Client: The target is bacterial 7,8-dihydroneopterin aldolase: MIIKINEIQLFGYHGLYEEEKENGQNFIISLSIDIDYMDNNDKIENTLDYTKILNEVKDTFNQKRYNLIESLAVAISDNLMTNKKIKSLDISIKKESPPIDAKLSSVEVNLRKIR

The starting nanobody, numbered sequentially like the target, is: EVQLQESGGGLVQAGGSLRLSCAASGSSLSIYNVGWYRQAPGKQREVVAVIVKNGKTWYVDSVKGRFTISRDNAKNTVYLQMNSLKPEDTAVYYCNVHIGRSPFEQEWGKGTLVTVSS

Consultant: All structures and outcomes here are computed predictions, with no experimental test behind them.

Client: How does the binder fare with N33K/G100P/R101N?

Consultant: It scores below the starting design. Binder Asn33 originally hydrogen-bonds to target Tyr13 and the Glu22 backbone, while binder Arg101 forms salt bridges with target Glu18 and Glu22. Losing these may matter, but the variant has no reliable pose.

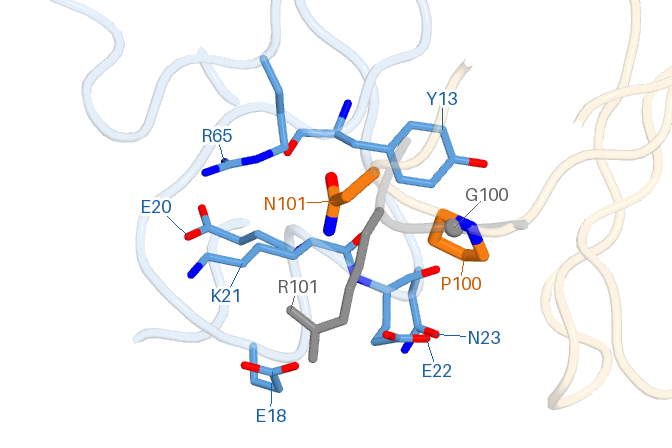
R101N/G100P overlaid on the earlier pose near target Tyr13, Glu18 and Glu22, with old side chains gray, new ones orange and target residues blue. Here and below, any dashes link polar atoms that lie close in one sampled model; some don't hold up in repeat predictions, and the text doesn't count them.

Client: What about N33K/V52Q/H98F?

Consultant: It comes out behind the start. It replaces both binder residues that hydrogen-bond to target Tyr13, plus the valine against target Asn23. Where the replacements sit is uncertain.

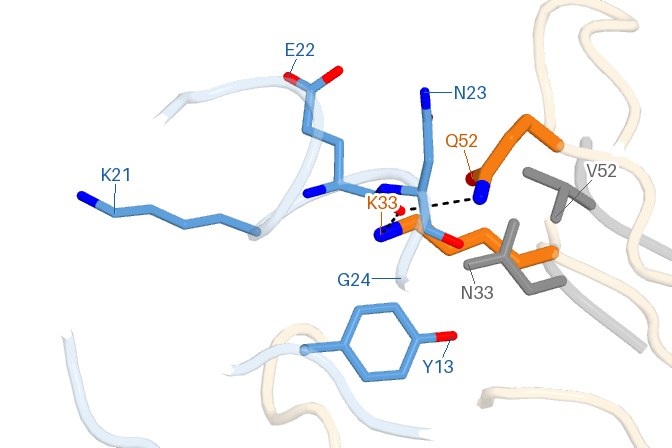
N33K/V52Q near target Tyr13, Glu22 and Asn23.

Client: And I31L/V52S/G100P?

Consultant: Predicted binding is greatly improved, making this the running best. In CDR2, Ser52 hydrogen-bonds to target Asn23, which valine only touched. In CDR3, Pro100 rests against target Tyr13, which glycine hardly reached. Both plausibly help, though neither is isolated. Binder Leu31 makes no lasting contact, and binder Arg101 loses its salt bridges.

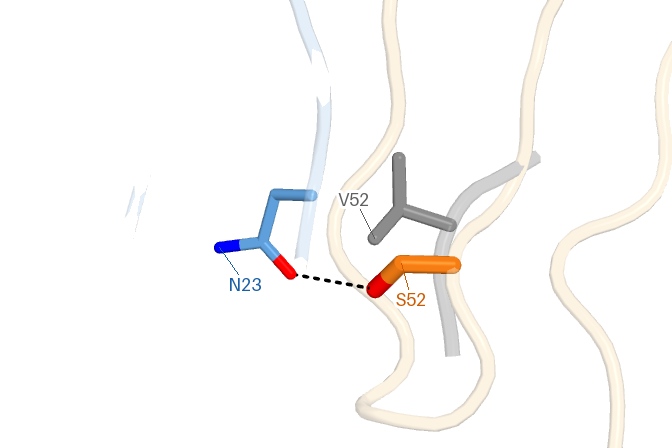
V52S beside target Asn23.

Client: Building on that, R101L/S102N/P103V?

Consultant: It falls far behind, without a dependable pose. In the running best, binder Ser102 touches target Lys64 and bonds to the Arg65 backbone, and binder Pro103 meets target Gln63. The changes may disturb that fit.

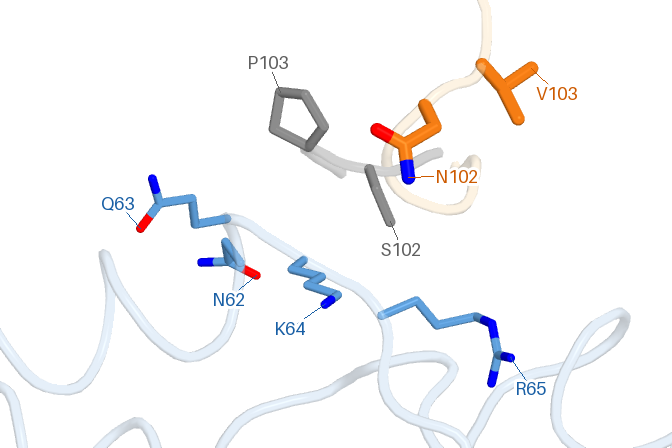
S102N/P103V near target Gln63, Lys64 and Arg65.

Client: What does K56R/W58N/H98Q do?

Consultant: It comes out ahead and becomes the running best. Binder Asn58 keeps tryptophan's contact with target Phe11 and adds a hydrogen bond to Asn26, as does the binder's Tyr59 backbone. A small amide may let CDR2 settle closer. Binder Arg56 retains contact with target Asn23, and binder Gln98 keeps the bond to target Tyr13 but leaves Phe11.

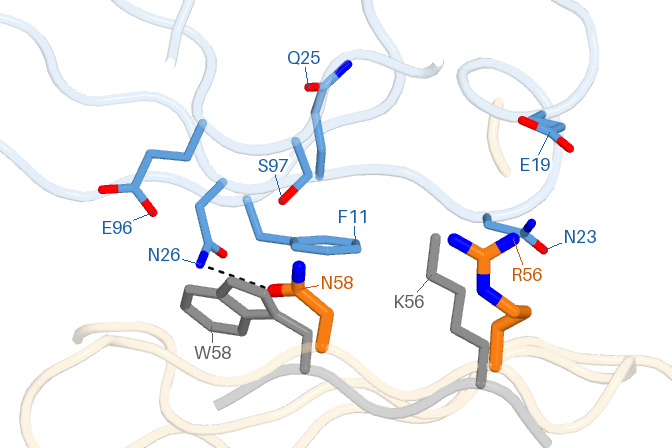
W58N/K56R near target Phe11, Asn23 and Asn26.

Client: From there, N58W/P100G/E105V?

Consultant: Predicted binding is reduced. Restoring tryptophan and glycine removes the hydrogen bonds to target Asn26 and proline's contact with target Tyr13, a plausible cause. Binder position 105 has no steady contact either way.

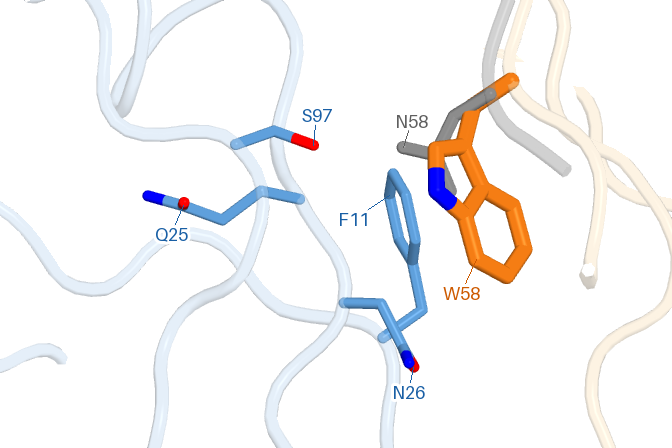
N58W beside target Phe11 and Asn26.

Client: How about S52N/N58L/S102W?

Consultant: It scores far below the running best. Binder Asn52 still bonds to target Asn23, but binder Leu58 cannot bond to target Asn26. The tryptophan spreads across target Tyr13, Asn62, Lys64 and Arg65 without serine's hydrogen bond, suggesting that bulk does not replace polar pairing here.

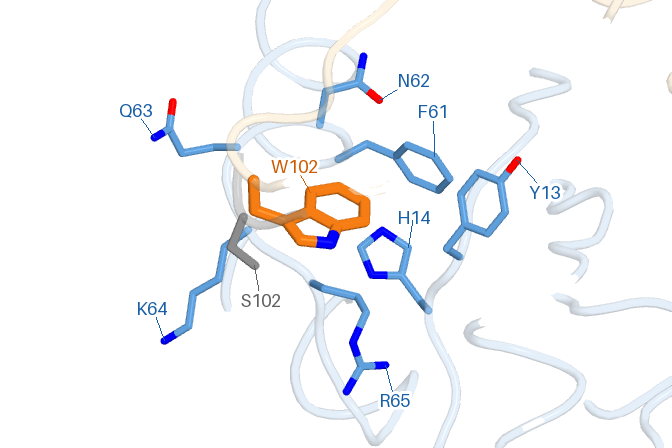
S102W among target Tyr13, Asn62, Lys64 and Arg65.

Client: And N33D/N58H/Q98L?

Consultant: It is predicted to bind much more weakly. The binder still touches target Phe11 and Tyr13, but the changes respectively remove hydrogen bonds to the target's Glu22 backbone, Asn26 and Tyr13, which may explain the drop.

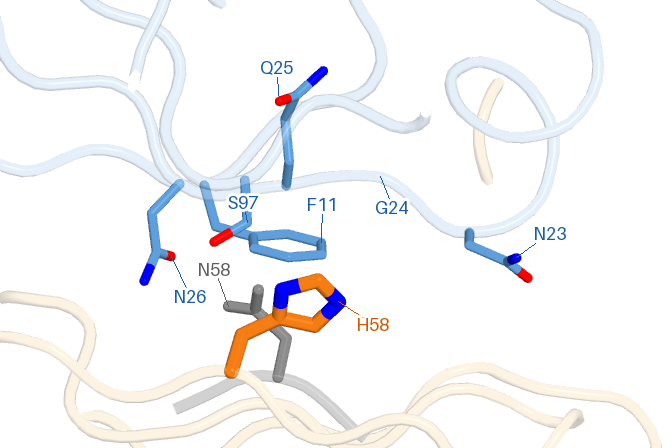
N58H near target Phe11 and Asn26.

Client: What happens with N58H/Y59N/F104V?

Consultant: It comes out behind. Binder His58 loses the bond to target Asn26, although the backbone bond from binder position 59 survives. Binder Val104 reaches target Tyr13 but loses phenylalanine's contact and backbone pairing with target Asn62, perhaps being too short.

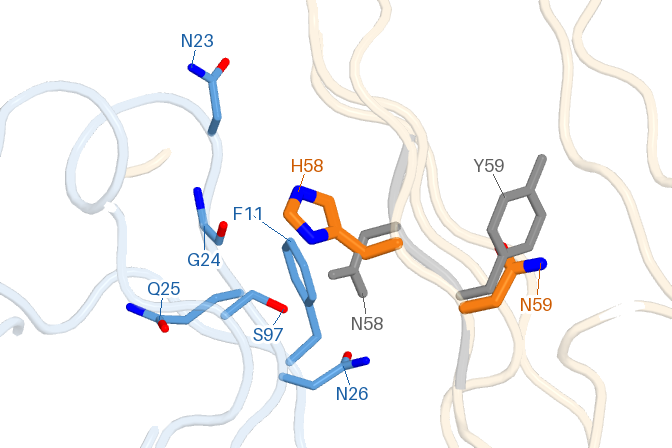
N58H/Y59N near target Phe11, Gln25 and Asn26.

Client: And V50I/R56E/N58H?

Consultant: Predicted binding is sharply reduced. Binder Ile50 stays against target Phe11, and binder Glu56 gains a hydrogen bond to target Asn23. However, histidine again lacks the bond to target Asn26, and the new negative charge may sit poorly near target Glu19.

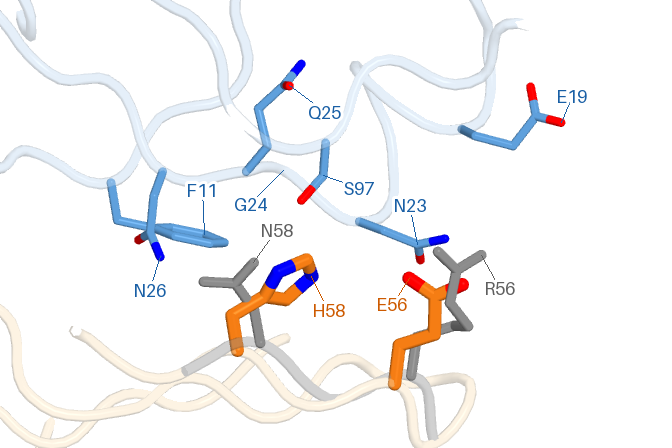
N58H/R56E near target Glu19, Asn23 and Asn26.

Client: What about N58L/R101E/P103T?

Consultant: This variant lands far behind. It removes the amide that bonds to target Asn26 and the proline against target Gln63, but its pose is too uncertain to assign a cause.

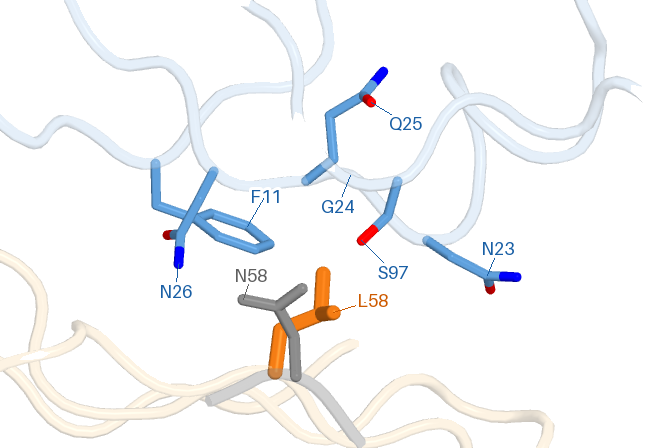
N58L beside target Phe11 and Asn26.

Client: How does N58F/Q98W/S102D fare?

Consultant: It scores far below the running best and cannot be placed reliably. The replaced side chains hydrogen-bond to target Asn26, Tyr13 and the Arg65 backbone; large rings and a carboxylate may be poor substitutes.

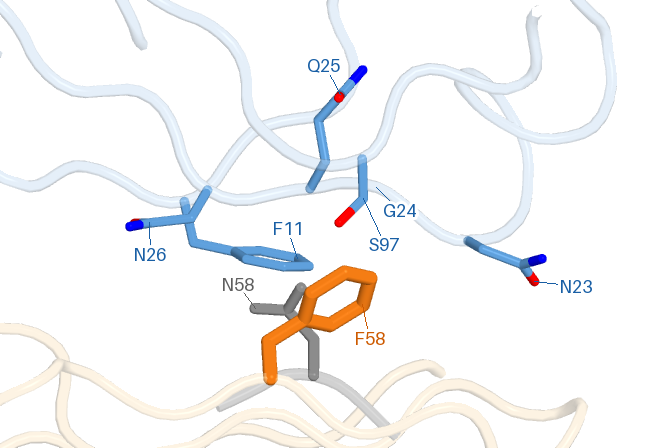
N58F beside target Phe11 and Asn26.

Client: And L29V/R101G/F104L?

Consultant: It is predicted to bind more tightly and becomes the running best. Binder Leu104 preserves phenylalanine's contacts with target Tyr13 and Asn62, including the backbone bond. Binder position 29 still has no steady contact, and 101 still only grazes target Arg65. The contacts do not explain the gain.

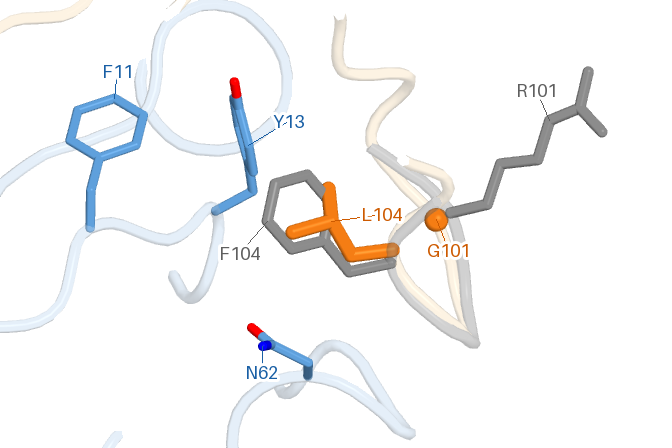
F104L/R101G with target Phe11, Tyr13 and Asn62.

Client: On that background, N58H/G101K/P103R?

Consultant: It comes out far behind. Binder positions 101 and 103 keep similar contacts, but the binder's His58 and Ser52 lose bonds to the target's Asn26 and Asn23 side chains. New bonds to the target backbone and a salt bridge to target Glu22 apparently do not compensate.

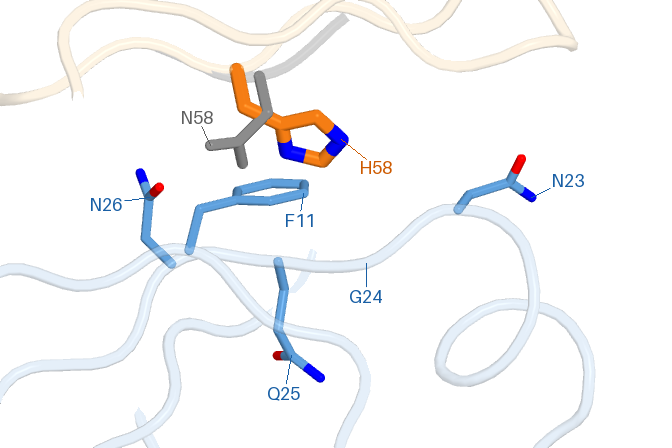
N58H near target Phe11, Asn23 and Asn26.

Client: What does V50Y/P100F/G101Y do?

Consultant: Predicted binding drops steeply, with no trustworthy pose. Binder Val50 and Pro100 already lie against target Phe11 and Tyr13, so larger aromatics may crowd them.

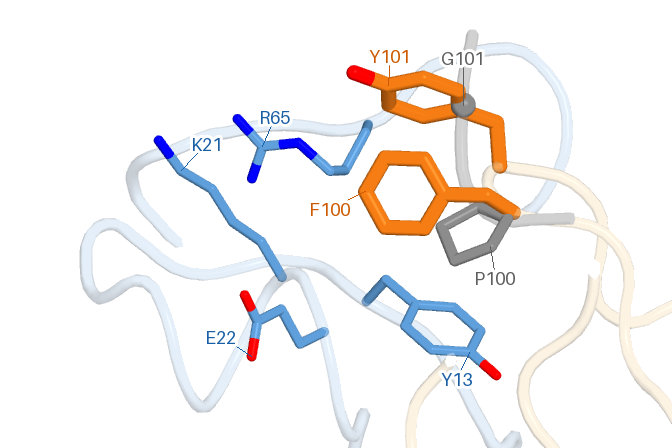
P100F/G101Y near target Tyr13 and Arg65.

Client: And N58W/Y59S/P100L?

Consultant: It scores far below the running best. Binder Leu100 still touches target Tyr13, but binder positions 58 and 59 both lose their hydrogen bonds to target Asn26, a likely cost.

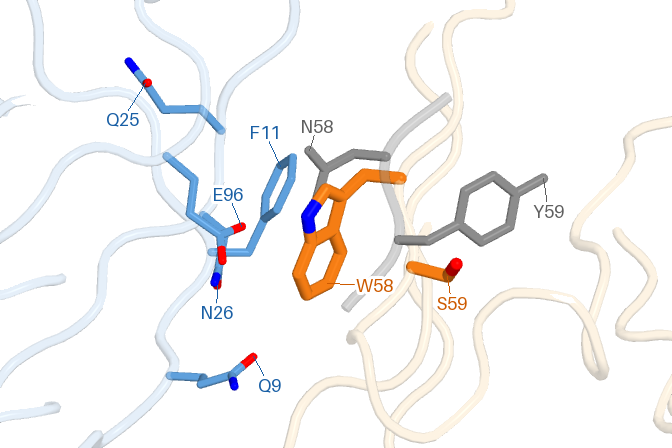
N58W/Y59S near target Phe11 and Asn26.

Client: How about R56D/P100R/S102G?

Consultant: Much weaker binding is predicted, and the pose is uncertain. In the running best, binder Arg56 forms a salt bridge with target Glu19, which aspartate could repel. The side chains meeting target Tyr13 and Lys64 are also replaced.

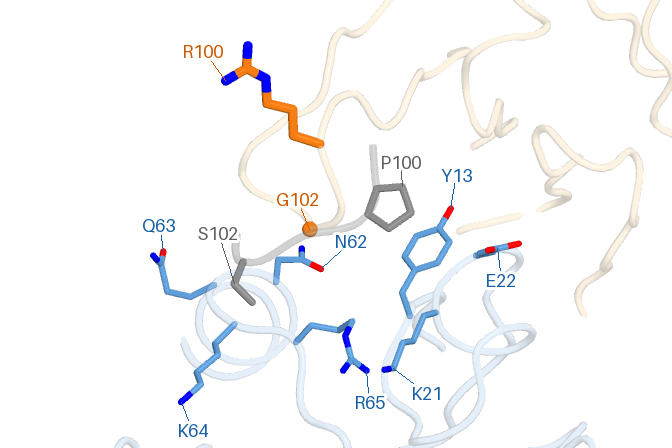
S102G/P100R overlaid on the earlier pose near target Tyr13, Lys64 and Arg65.

Client: And N58L/Q98L/L104Y?

Consultant: It falls far behind, with no reliable placement. The leucines cannot supply the amides' hydrogen bonds to target Asn26 and Tyr13; the added tyrosine's role is unclear.

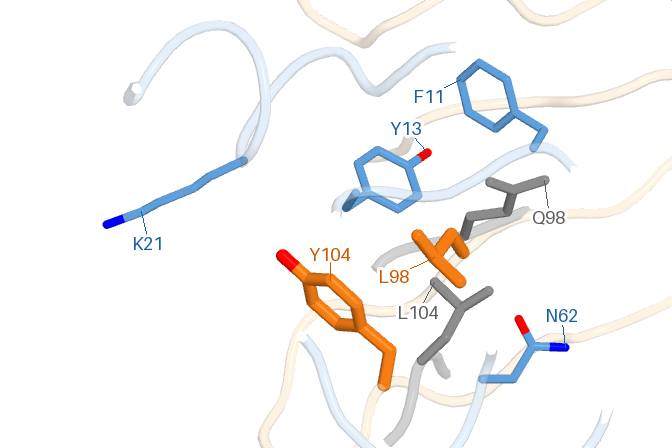
L104Y/Q98L overlaid on the earlier pose near target Phe11, Tyr13 and Asn62.

Client: What about Y59D/G101A/L104D?

Consultant: Predicted binding is greatly reduced. No dependable pose emerges, but placing a charge where binder Leu104 meets target Tyr13 could be costly.

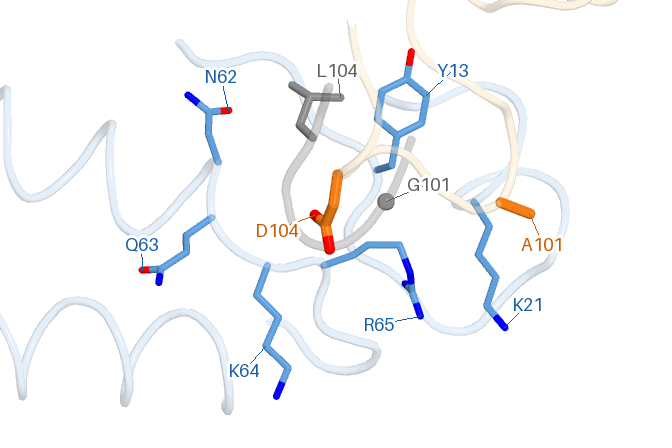
L104D/G101A near target Tyr13, Asn62 and Arg65.

Client: Which design is best overall?

Consultant: The one carrying L29V/I31L/V52S/K56R/W58N/H98Q/G100P/R101G/F104L scores far above the start, with a confidently predicted interface: EVQLQESGGGLVQAGGSLRLSCAASGSSVSLYNVGWYRQAPGKQREVVAVISKNGRTNYVDSVKGRFTISRDNAKNTVYLQMNSLKPEDTAVYYCNVQIPGSPLEQEWGKGTLVTVSS

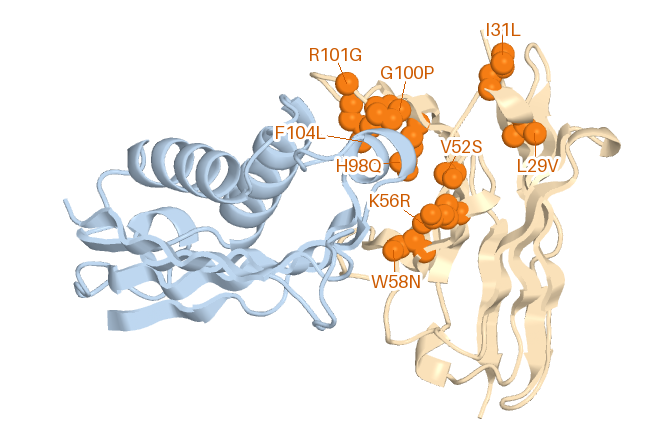
The final complex, with the target pale blue, the binder pale orange and side chains differing from the start as orange spheres.

Client: What does this target want from a binder?

Consultant: The predictions favor moderate-sized nonpolar side chains against its aromatic rings: binder Val47 and Val50 on target Phe11, and binder Pro100 and Leu104 on target Tyr13.

Around them, they favor compact hydrogen-bonding groups: binder Asn33 and Gln98 for target Tyr13, binder Ser52 and Asn54 for target Asn23, binder Asn58 and the Tyr59 backbone for target Asn26, and binder Ser102 for the target's Arg65 backbone. Binder Arg56 offers a positive charge to target Glu19, and framework Gln44 bonds to target Lys58.

They disfavor crowding the interface with large aromatics, trading hydrogen bonds for hydrophobic bulk, and acids at binder positions 56 or 104. Every variant replacing binder Asn58 falls behind, although the changes always come in groups, so each single-position preference remains an inference.